Designing a minibinder against putative diflavin flavoprotein A 3

The target is putative diflavin flavoprotein A 3 from Posidoniimonas, possibly a single domain of it.

Target sequence: MPQREGIDRIMGKLPSGISILTIGTEDKATGMLASWVMQAGFEPPMVSVAIKQGRYVADWITDGQPFNLNLVGQSQGIHLKHFGKGFEPGTPAFEGVDTVTCPRGVPILRKSLGHLQCEPRSHVDSGDHRIFIAEVVRGALSDEELAPMVHIRNSGSHY

Starting binder sequence: MYKKEIKLNDKFSLSLIVRETNSGIVGRFFLIQGEINYMLSKSIKEKKSNEKTFKKVIKKGEKELKKIAKKLIKKLEKGEVNISKLVKFAEK

A model of the two together, with the target as the first chain:
């Protein structure tokens, strides 16, 4: 289908950053790759995050759980390898990962470009994804020398 | 998952979602305008994750849903349409 193929090719050229979304506390904490993150407001500071429906993390955010976005810098591909494999609910996700915890008990990756601590505020469904609007209540830049990792695809039909 | 929705007027609805989570059973409330679901801070949380508890949260949630809906309908009838104010009022 040539018209759809053209859409997929140009959609893949929309650049995105790469974040590790961390959520949950203690032995229930987990992480996943999240690349569809965009600033969504100045006052208060807001972000949007699109997560595929059916992922249990989307249900947790819908239910009000706070989460962190840990921005990945150019030299931090180890996080992509570790979190890119995915974790079943209840699987330890942070073995061998250097973390601290935010005031809400959610992991923060110490080796990152920086992080945003997010509280969900609203959502809307775009179709196969749920777009969350979340308030950023705390955050910090961790390594001022790292450039952010940018993701561009050959096709927008998949991640 | 359990979901119940009450229409407040032509533009607003109120919903309850009850779901089993990694930390128990959670009942969560949303003020809906069009396609946008605004989360209310009030929730019902129970740590036990079994069918008896799930039904308990539904029952508590439906009672609270009706209470919130009555309060919001009164505000809407008086002309309030600001989402932030409605959300804050529902949270009292």
């Amino acid at each position: 289908m040539p018209q759809r193929e053209g859409i997929d090719r140009i959609m893949g050229k929309l650049p995105s950053g790469i974040s590790i979304l961390t959520i949950g506390t203690e032995d229930k904490a987990t992480g996943m790759l999240a690349s569809w993150v965009m600033q969504a407001g100045f006052e208060p500071p807001m972000v949007s995050v699109a997560i595929k429906q059916g992922r249990y993390v989307a249900d947790w955010i819908t239910d009000g759980q706070p989460f962190n976005l840990n921005l990945v810098g150019q030299s931090q591909g180890i996080h992509l390898k570790h979190f890119g494999k995915g974790f079943e609910p209840g699987t330890p996700a942070f073995e061998g990962v250097d973390t601290v915890t935010c005031p809400r008990g959610v992991p923060i990756l110490r080796k990152s470009l920086g992080h945003l601590q997010c509280e969900p505020r609203s959502h809307v469904d775009s179709g196969d994804h749920r777009i969350f609007i979340a308030e950023v209540v705390r955050g910090a830049l961790s390594d001022e020398e790292l450039a952010p990792m940018v993701h561009i695809r050959n096709s927008g039909s998949h991640y | 998952m359990y979901k119940k929705e009450i229409k407040l007027n032509d533009k607003f609805s109120l919903s309850l979602i009850v779901r089993e989570t990694n930390s128990g059973i959670v009942g969560r409330f949303f003020l809906i305008q069009g396609e946008i679901n605004y989360m209310l801070s009030k929730s019902i949380k129970e740590k036990k994750s079994n069918e008896k508890t799930f039904k308990k949260v539904i029952k508590k949630g439906e009672k609270e849903l009706k209470k919130i809906a009555k309060k919001l309908i009164k505000k809407l009838e008086k002309g309030e349409v600001n989402i932030s104010k409605l959300v804050k009022f529902a949270e009292k």

All structures and binding outcomes here are computer predictions, not measurements.

What happens when the starting binder receives N22E, L31E, E35G and N50S? This variant is predicted to bind more weakly. In a binder loop, E22 still contacts the target's K28 and W60 but loses the hydrogen bond N22 made to Q65. The binder's R28 also loses its hydrogen bond to the backbone of target D63, while its I36 gains packing on V124. Positions 31, 35 and 50 make little or no contact. The lost bonds may matter, but no single edit can be blamed.

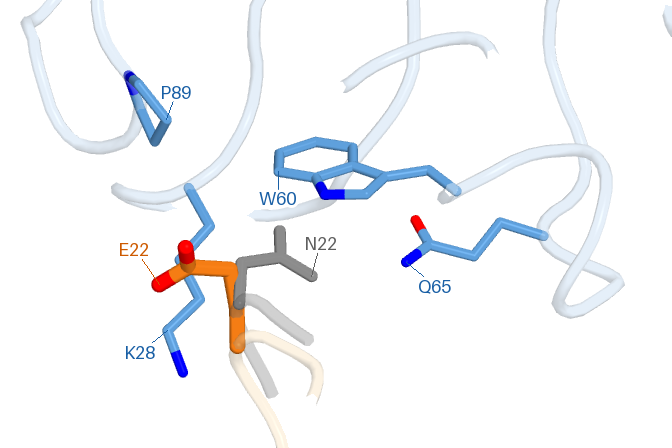
N22E beside target K28, W60, Q65 and P89, with the old side chain gray, the new one orange and target residues blue. The close-ups each come from a single predicted structure, whose polar contacts are dashed; the discussion ignores those that don't recur across predictions.

What does E35G do alone? It is predicted to boost binding. This loop position only grazes the target's H123 and V124 with either residue, but the neighboring binder I36 now packs on V124. Glycine's flexibility may help the adjoining strand settle against the target. This variant becomes the parent sequence, the base for further edits.

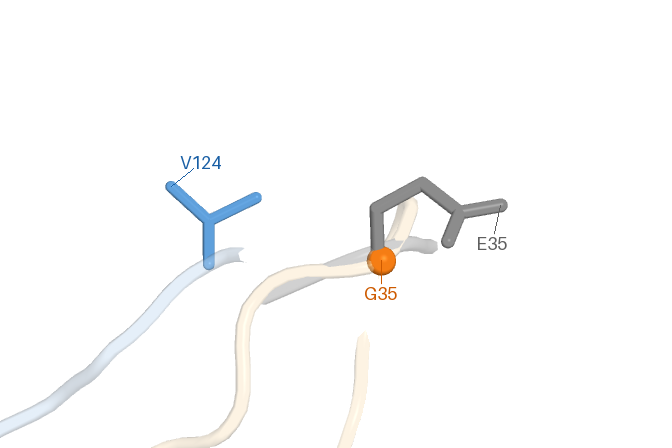
E35G near target V124.

How do N22Y, R28V, G35Q and M39Q fare together? They give a far poorer predicted binder. Y22 keeps the contacts with target W60 and Q65 and adds K28, and the binder's V26 gains packing on D63. However, V28 cannot make arginine's side-chain hydrogen bond to the D63 backbone, and the binder's I36 leaves V124. On the binder's fourth strand, Q39 retains a backbone hydrogen bond with target R121 but loses methionine's packing on G64 and P120. Any of these losses could contribute.

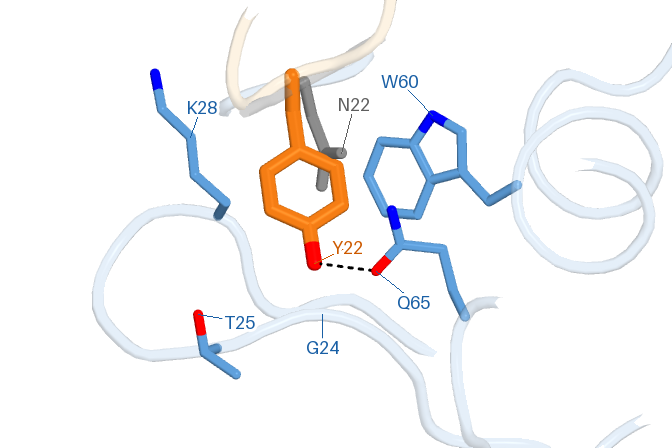
N22Y with target G24, T25, K28, W60 and Q65.

What about N22M, I36V, M39L and K66N? The variant is predicted to bind more tightly. M22 gives up the hydrogen bond to target Q65 and packs on K28, W60 and P89, surfaces that plausibly suit a flexible, nonpolar side chain. V36 still packs on target V124, and L39 keeps P120 and the R121 backbone bond, though not G64. Helix position 66 has no lasting contact. Packing on target D63 is gained by the binder's V26 and lost by its T21. The credit cannot be divided, and all four edits enter the parent sequence.

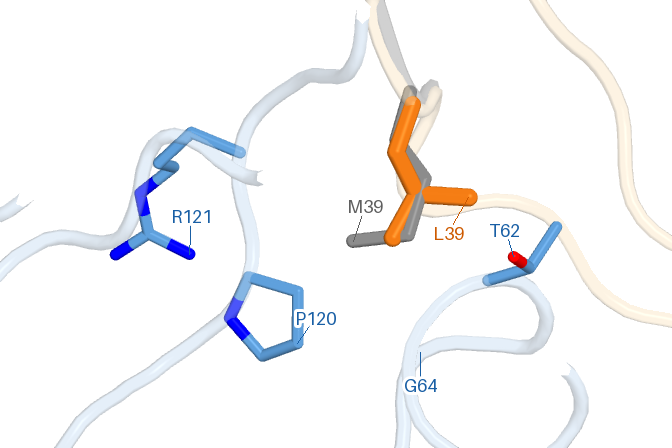
M39L among target T62, G64, P120 and R121.

What is the effect of L39K? Predicted binding is greatly diminished. Lysine keeps the backbone bond with target R121 and touches G64, but leaves P120, and the binder's V36 loses V124. Since glutamine also lost P120, this spot appears to favor a nonpolar side chain against the proline ring.

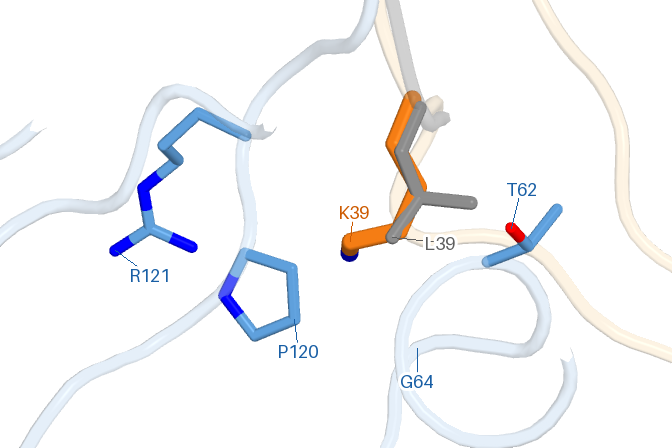
L39K among target T62, G64, P120 and R121.

How does V36L, on the same strand, compare with the parent sequence? It is a poorer predicted binder. Valine packed on target V124, whereas leucine only brushes S122, H123 and V124, and the binder's L39 loses P120. Valine and isoleucine branch close to the backbone and favor strands, so shape may matter more here than hydrophobicity alone.

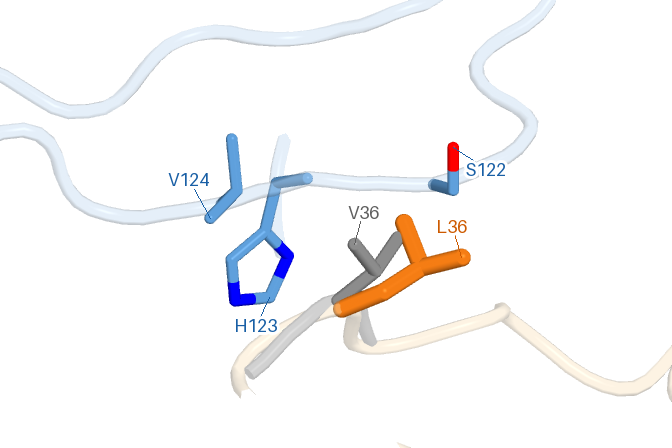
V36L beside target S122, H123 and V124.

What follows from N37E, one position along? This variant is predicted to bind much more weakly. Like asparagine, glutamate packs on target H123 and shares a backbone hydrogen bond with it, so the contacts do not explain the drop. The added length or negative charge may be costly.

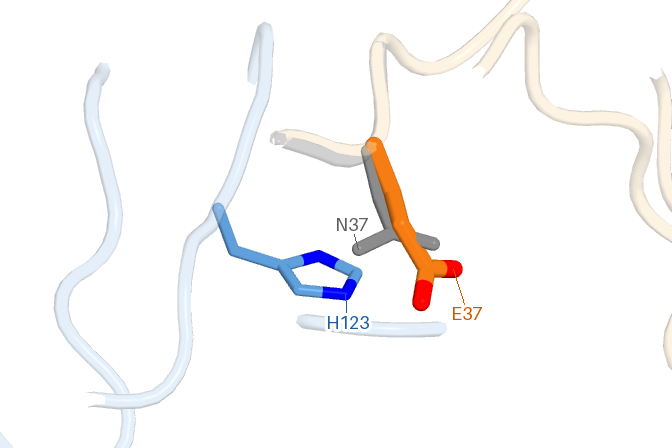
N37E beside target H123.

What does V36R do? It is predicted to diminish binding. Arginine packs on and hydrogen bonds to target S122, but gives up valine's packing on V124. The new polar contact apparently does not make up for replacing a compact, strand-favoring residue. The parent sequence keeps V36.

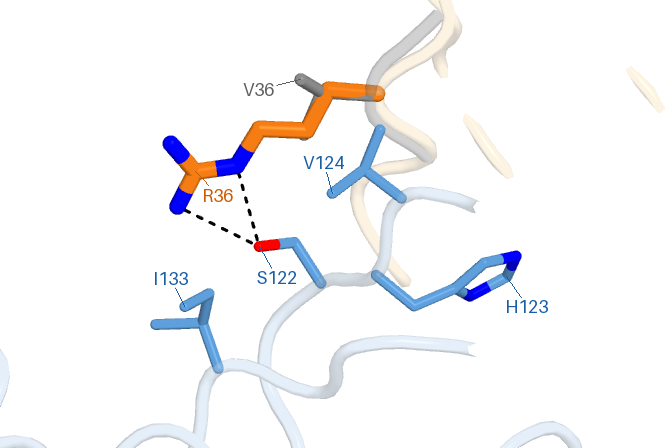
V36R with target S122, H123, V124 and I133.

And Y38N, also on the fourth strand? Weaker binding is predicted. Tyrosine packed on target S122, while the smaller asparagine scarcely reaches R121 or S122. Packing is also lost between binder R19 and target D63, binder V36 and target V124, and binder L39 and target P120. The aromatic ring may help seat the whole strand.

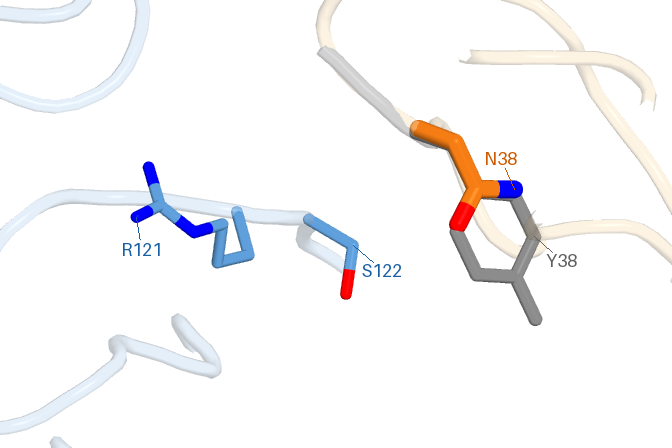
Y38N beside target R121 and S122.

Where does N37Q leave the design? It is predicted to bind more weakly than the parent sequence. Glutamine preserves the packing and backbone bond with target H123, but the binder's V36 and L39 lose V124 and P120. Glutamine and glutamate are both one carbon longer than asparagine, which suggests that length is a problem. Glutamate's larger drop hints at a further cost from charge.

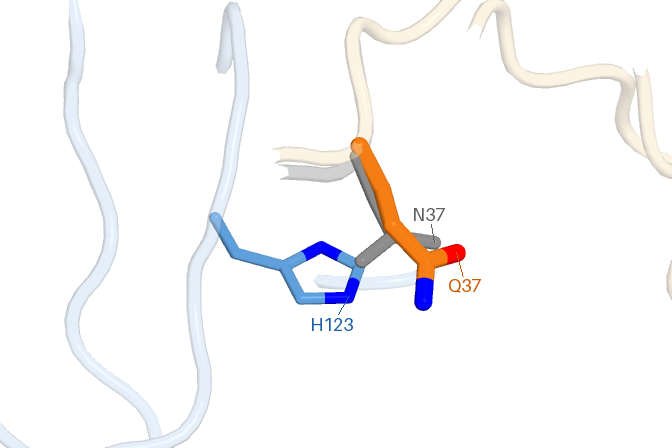
N37Q beside target H123.

What comes of combining R28Q, G35I, N37Y and Y38D? The result is a much poorer predicted binder. No reliable bound arrangement emerges, so the new contacts are unknown. The edits replace the loop glycine and the residues that engaged target D63, H123 and S122, and their effects cannot be separated.

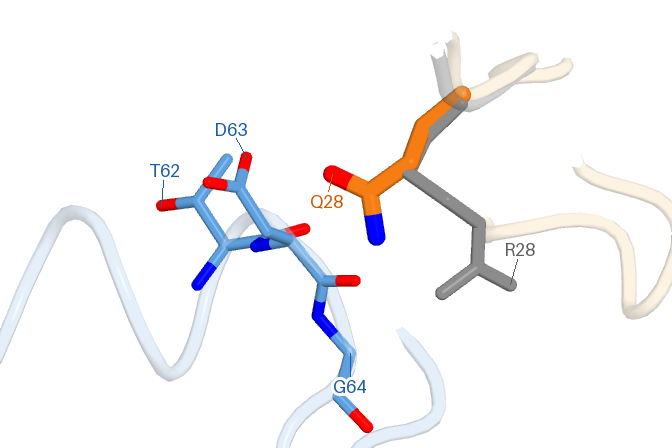
R28Q near target T62, D63 and G64, with the variant laid onto the earlier design's pose.

What does G35L do by itself? It is predicted to diminish binding sharply. Leucine, like glycine, hardly meets target H123 and V124, and the binder's R19 loses packing on D63. These contacts explain little of so large a change. Glycine also outperformed glutamate, so the loop may need a backbone shape that is harder to adopt with a side chain.

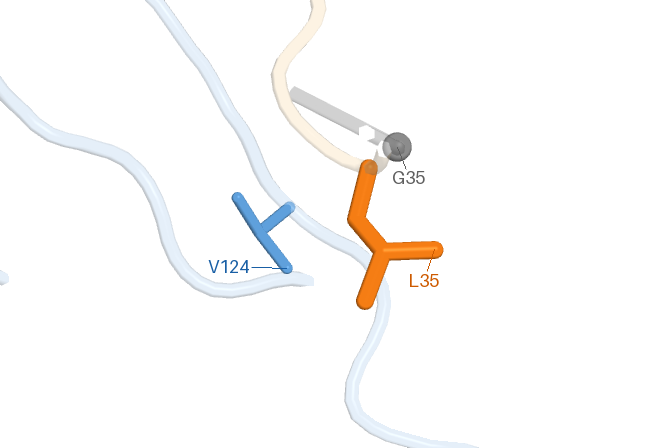
G35L near target V124.

How does the binder respond to V26Y, F30Q, V36N and N37Y? It is predicted to bind far more weakly. Again, its placement is too uncertain to assign contacts. In the parent sequence, V26 and F30 on the third strand pack on target D63 and on T62 and H123, respectively, while V36 meets V124 and N37 meets H123. Lost nonpolar packing or added bulk could be responsible. Both variants with uncertain placement contain N37Y, but neither isolates it.

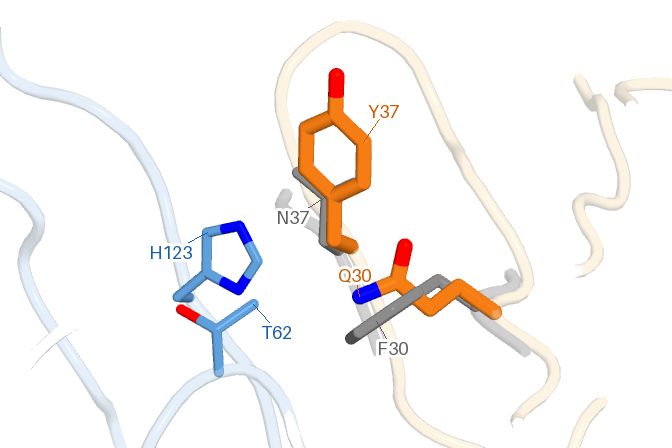
N37Y and F30Q with target T62 and H123.

What happens with T21G, in the loop beside the binder's M22? Tighter binding is predicted. Threonine only grazed target D63, and glycine has just a glancing contact with W60 and D63. The larger change is next door, where M22 gains target G24 and Q65 and releases P89. A more flexible loop may let methionine settle better. The gain comes even though the binder's V36 loses V124 and its R19 approaches the like-charged target R130. T21G joins the parent sequence.

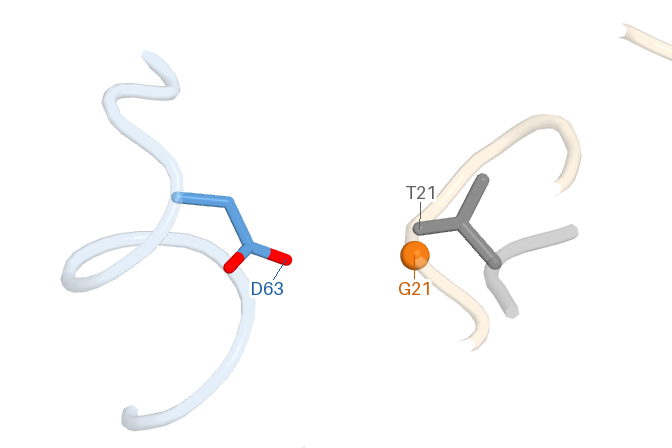
T21G near target D63.

And what of G21P at that position? This edit is predicted to diminish binding greatly. Proline makes only marginal contact with target W60, D63 and Q65, while the binder's M22 returns to P89 and loses G24 and Q65. Proline restricts the backbone, which supports the inference that this loop benefits from freedom to bend. G21 stays.

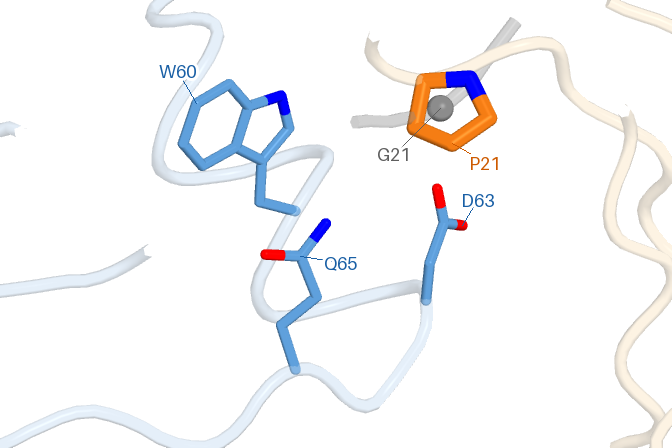
G21P with target W60, D63 and Q65.

The best design overall carries T21G, N22M, E35G, I36V, M39L and K66N. It has a confidently modelled interface and is predicted to bind far more tightly than the starting binder.

Final binder sequence: MYKKEIKLNDKFSLSLIVREGMSGIVGRFFLIQGGVNYLLSKSIKEKKSNEKTFKKVIKKGEKELNKIAKKLIKKLEKGEVNISKLVKFAEK

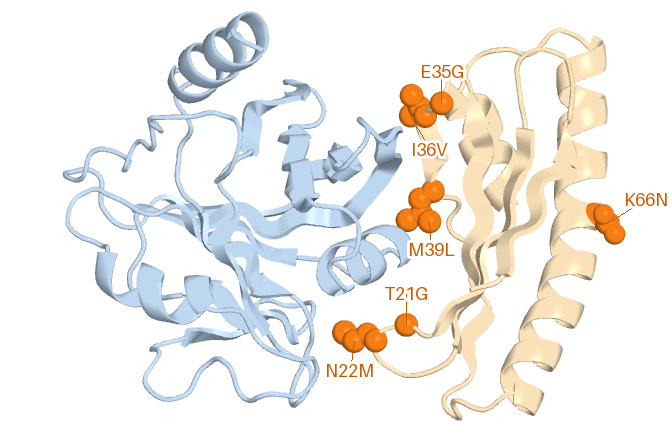
The whole final complex, with the target pale blue, the binder pale orange and side chains that differ from the start as orange spheres.

Against this target, the predictions favor a binder strand paired with the target's P120 to V124 strand, through backbone bonds from binder positions 37 and 39 to H123 and R121. Along it, they favor valine at 36, a short, neutral asparagine at 37, tyrosine at 38 against target S122, and a nonpolar residue such as leucine at 39 against P120.

Around the target's helix, the favored design has R19 forming salt bridges with D59 and D63, R28 bonding to the D63 backbone, V26 packing on D63, and F30 on T62 and H123. Its M22 rests on target G24, K28, W60 and Q65. None of these five binder positions was edited alone, so their individual importance is less certain.

The predictions also favor glycine at binder loop positions 21 and 35, although neither makes much contact. They argue against proline at 21, leucine at 35, leucine or arginine at 36, longer or acidic side chains at 37, asparagine at 38 and lysine at 39.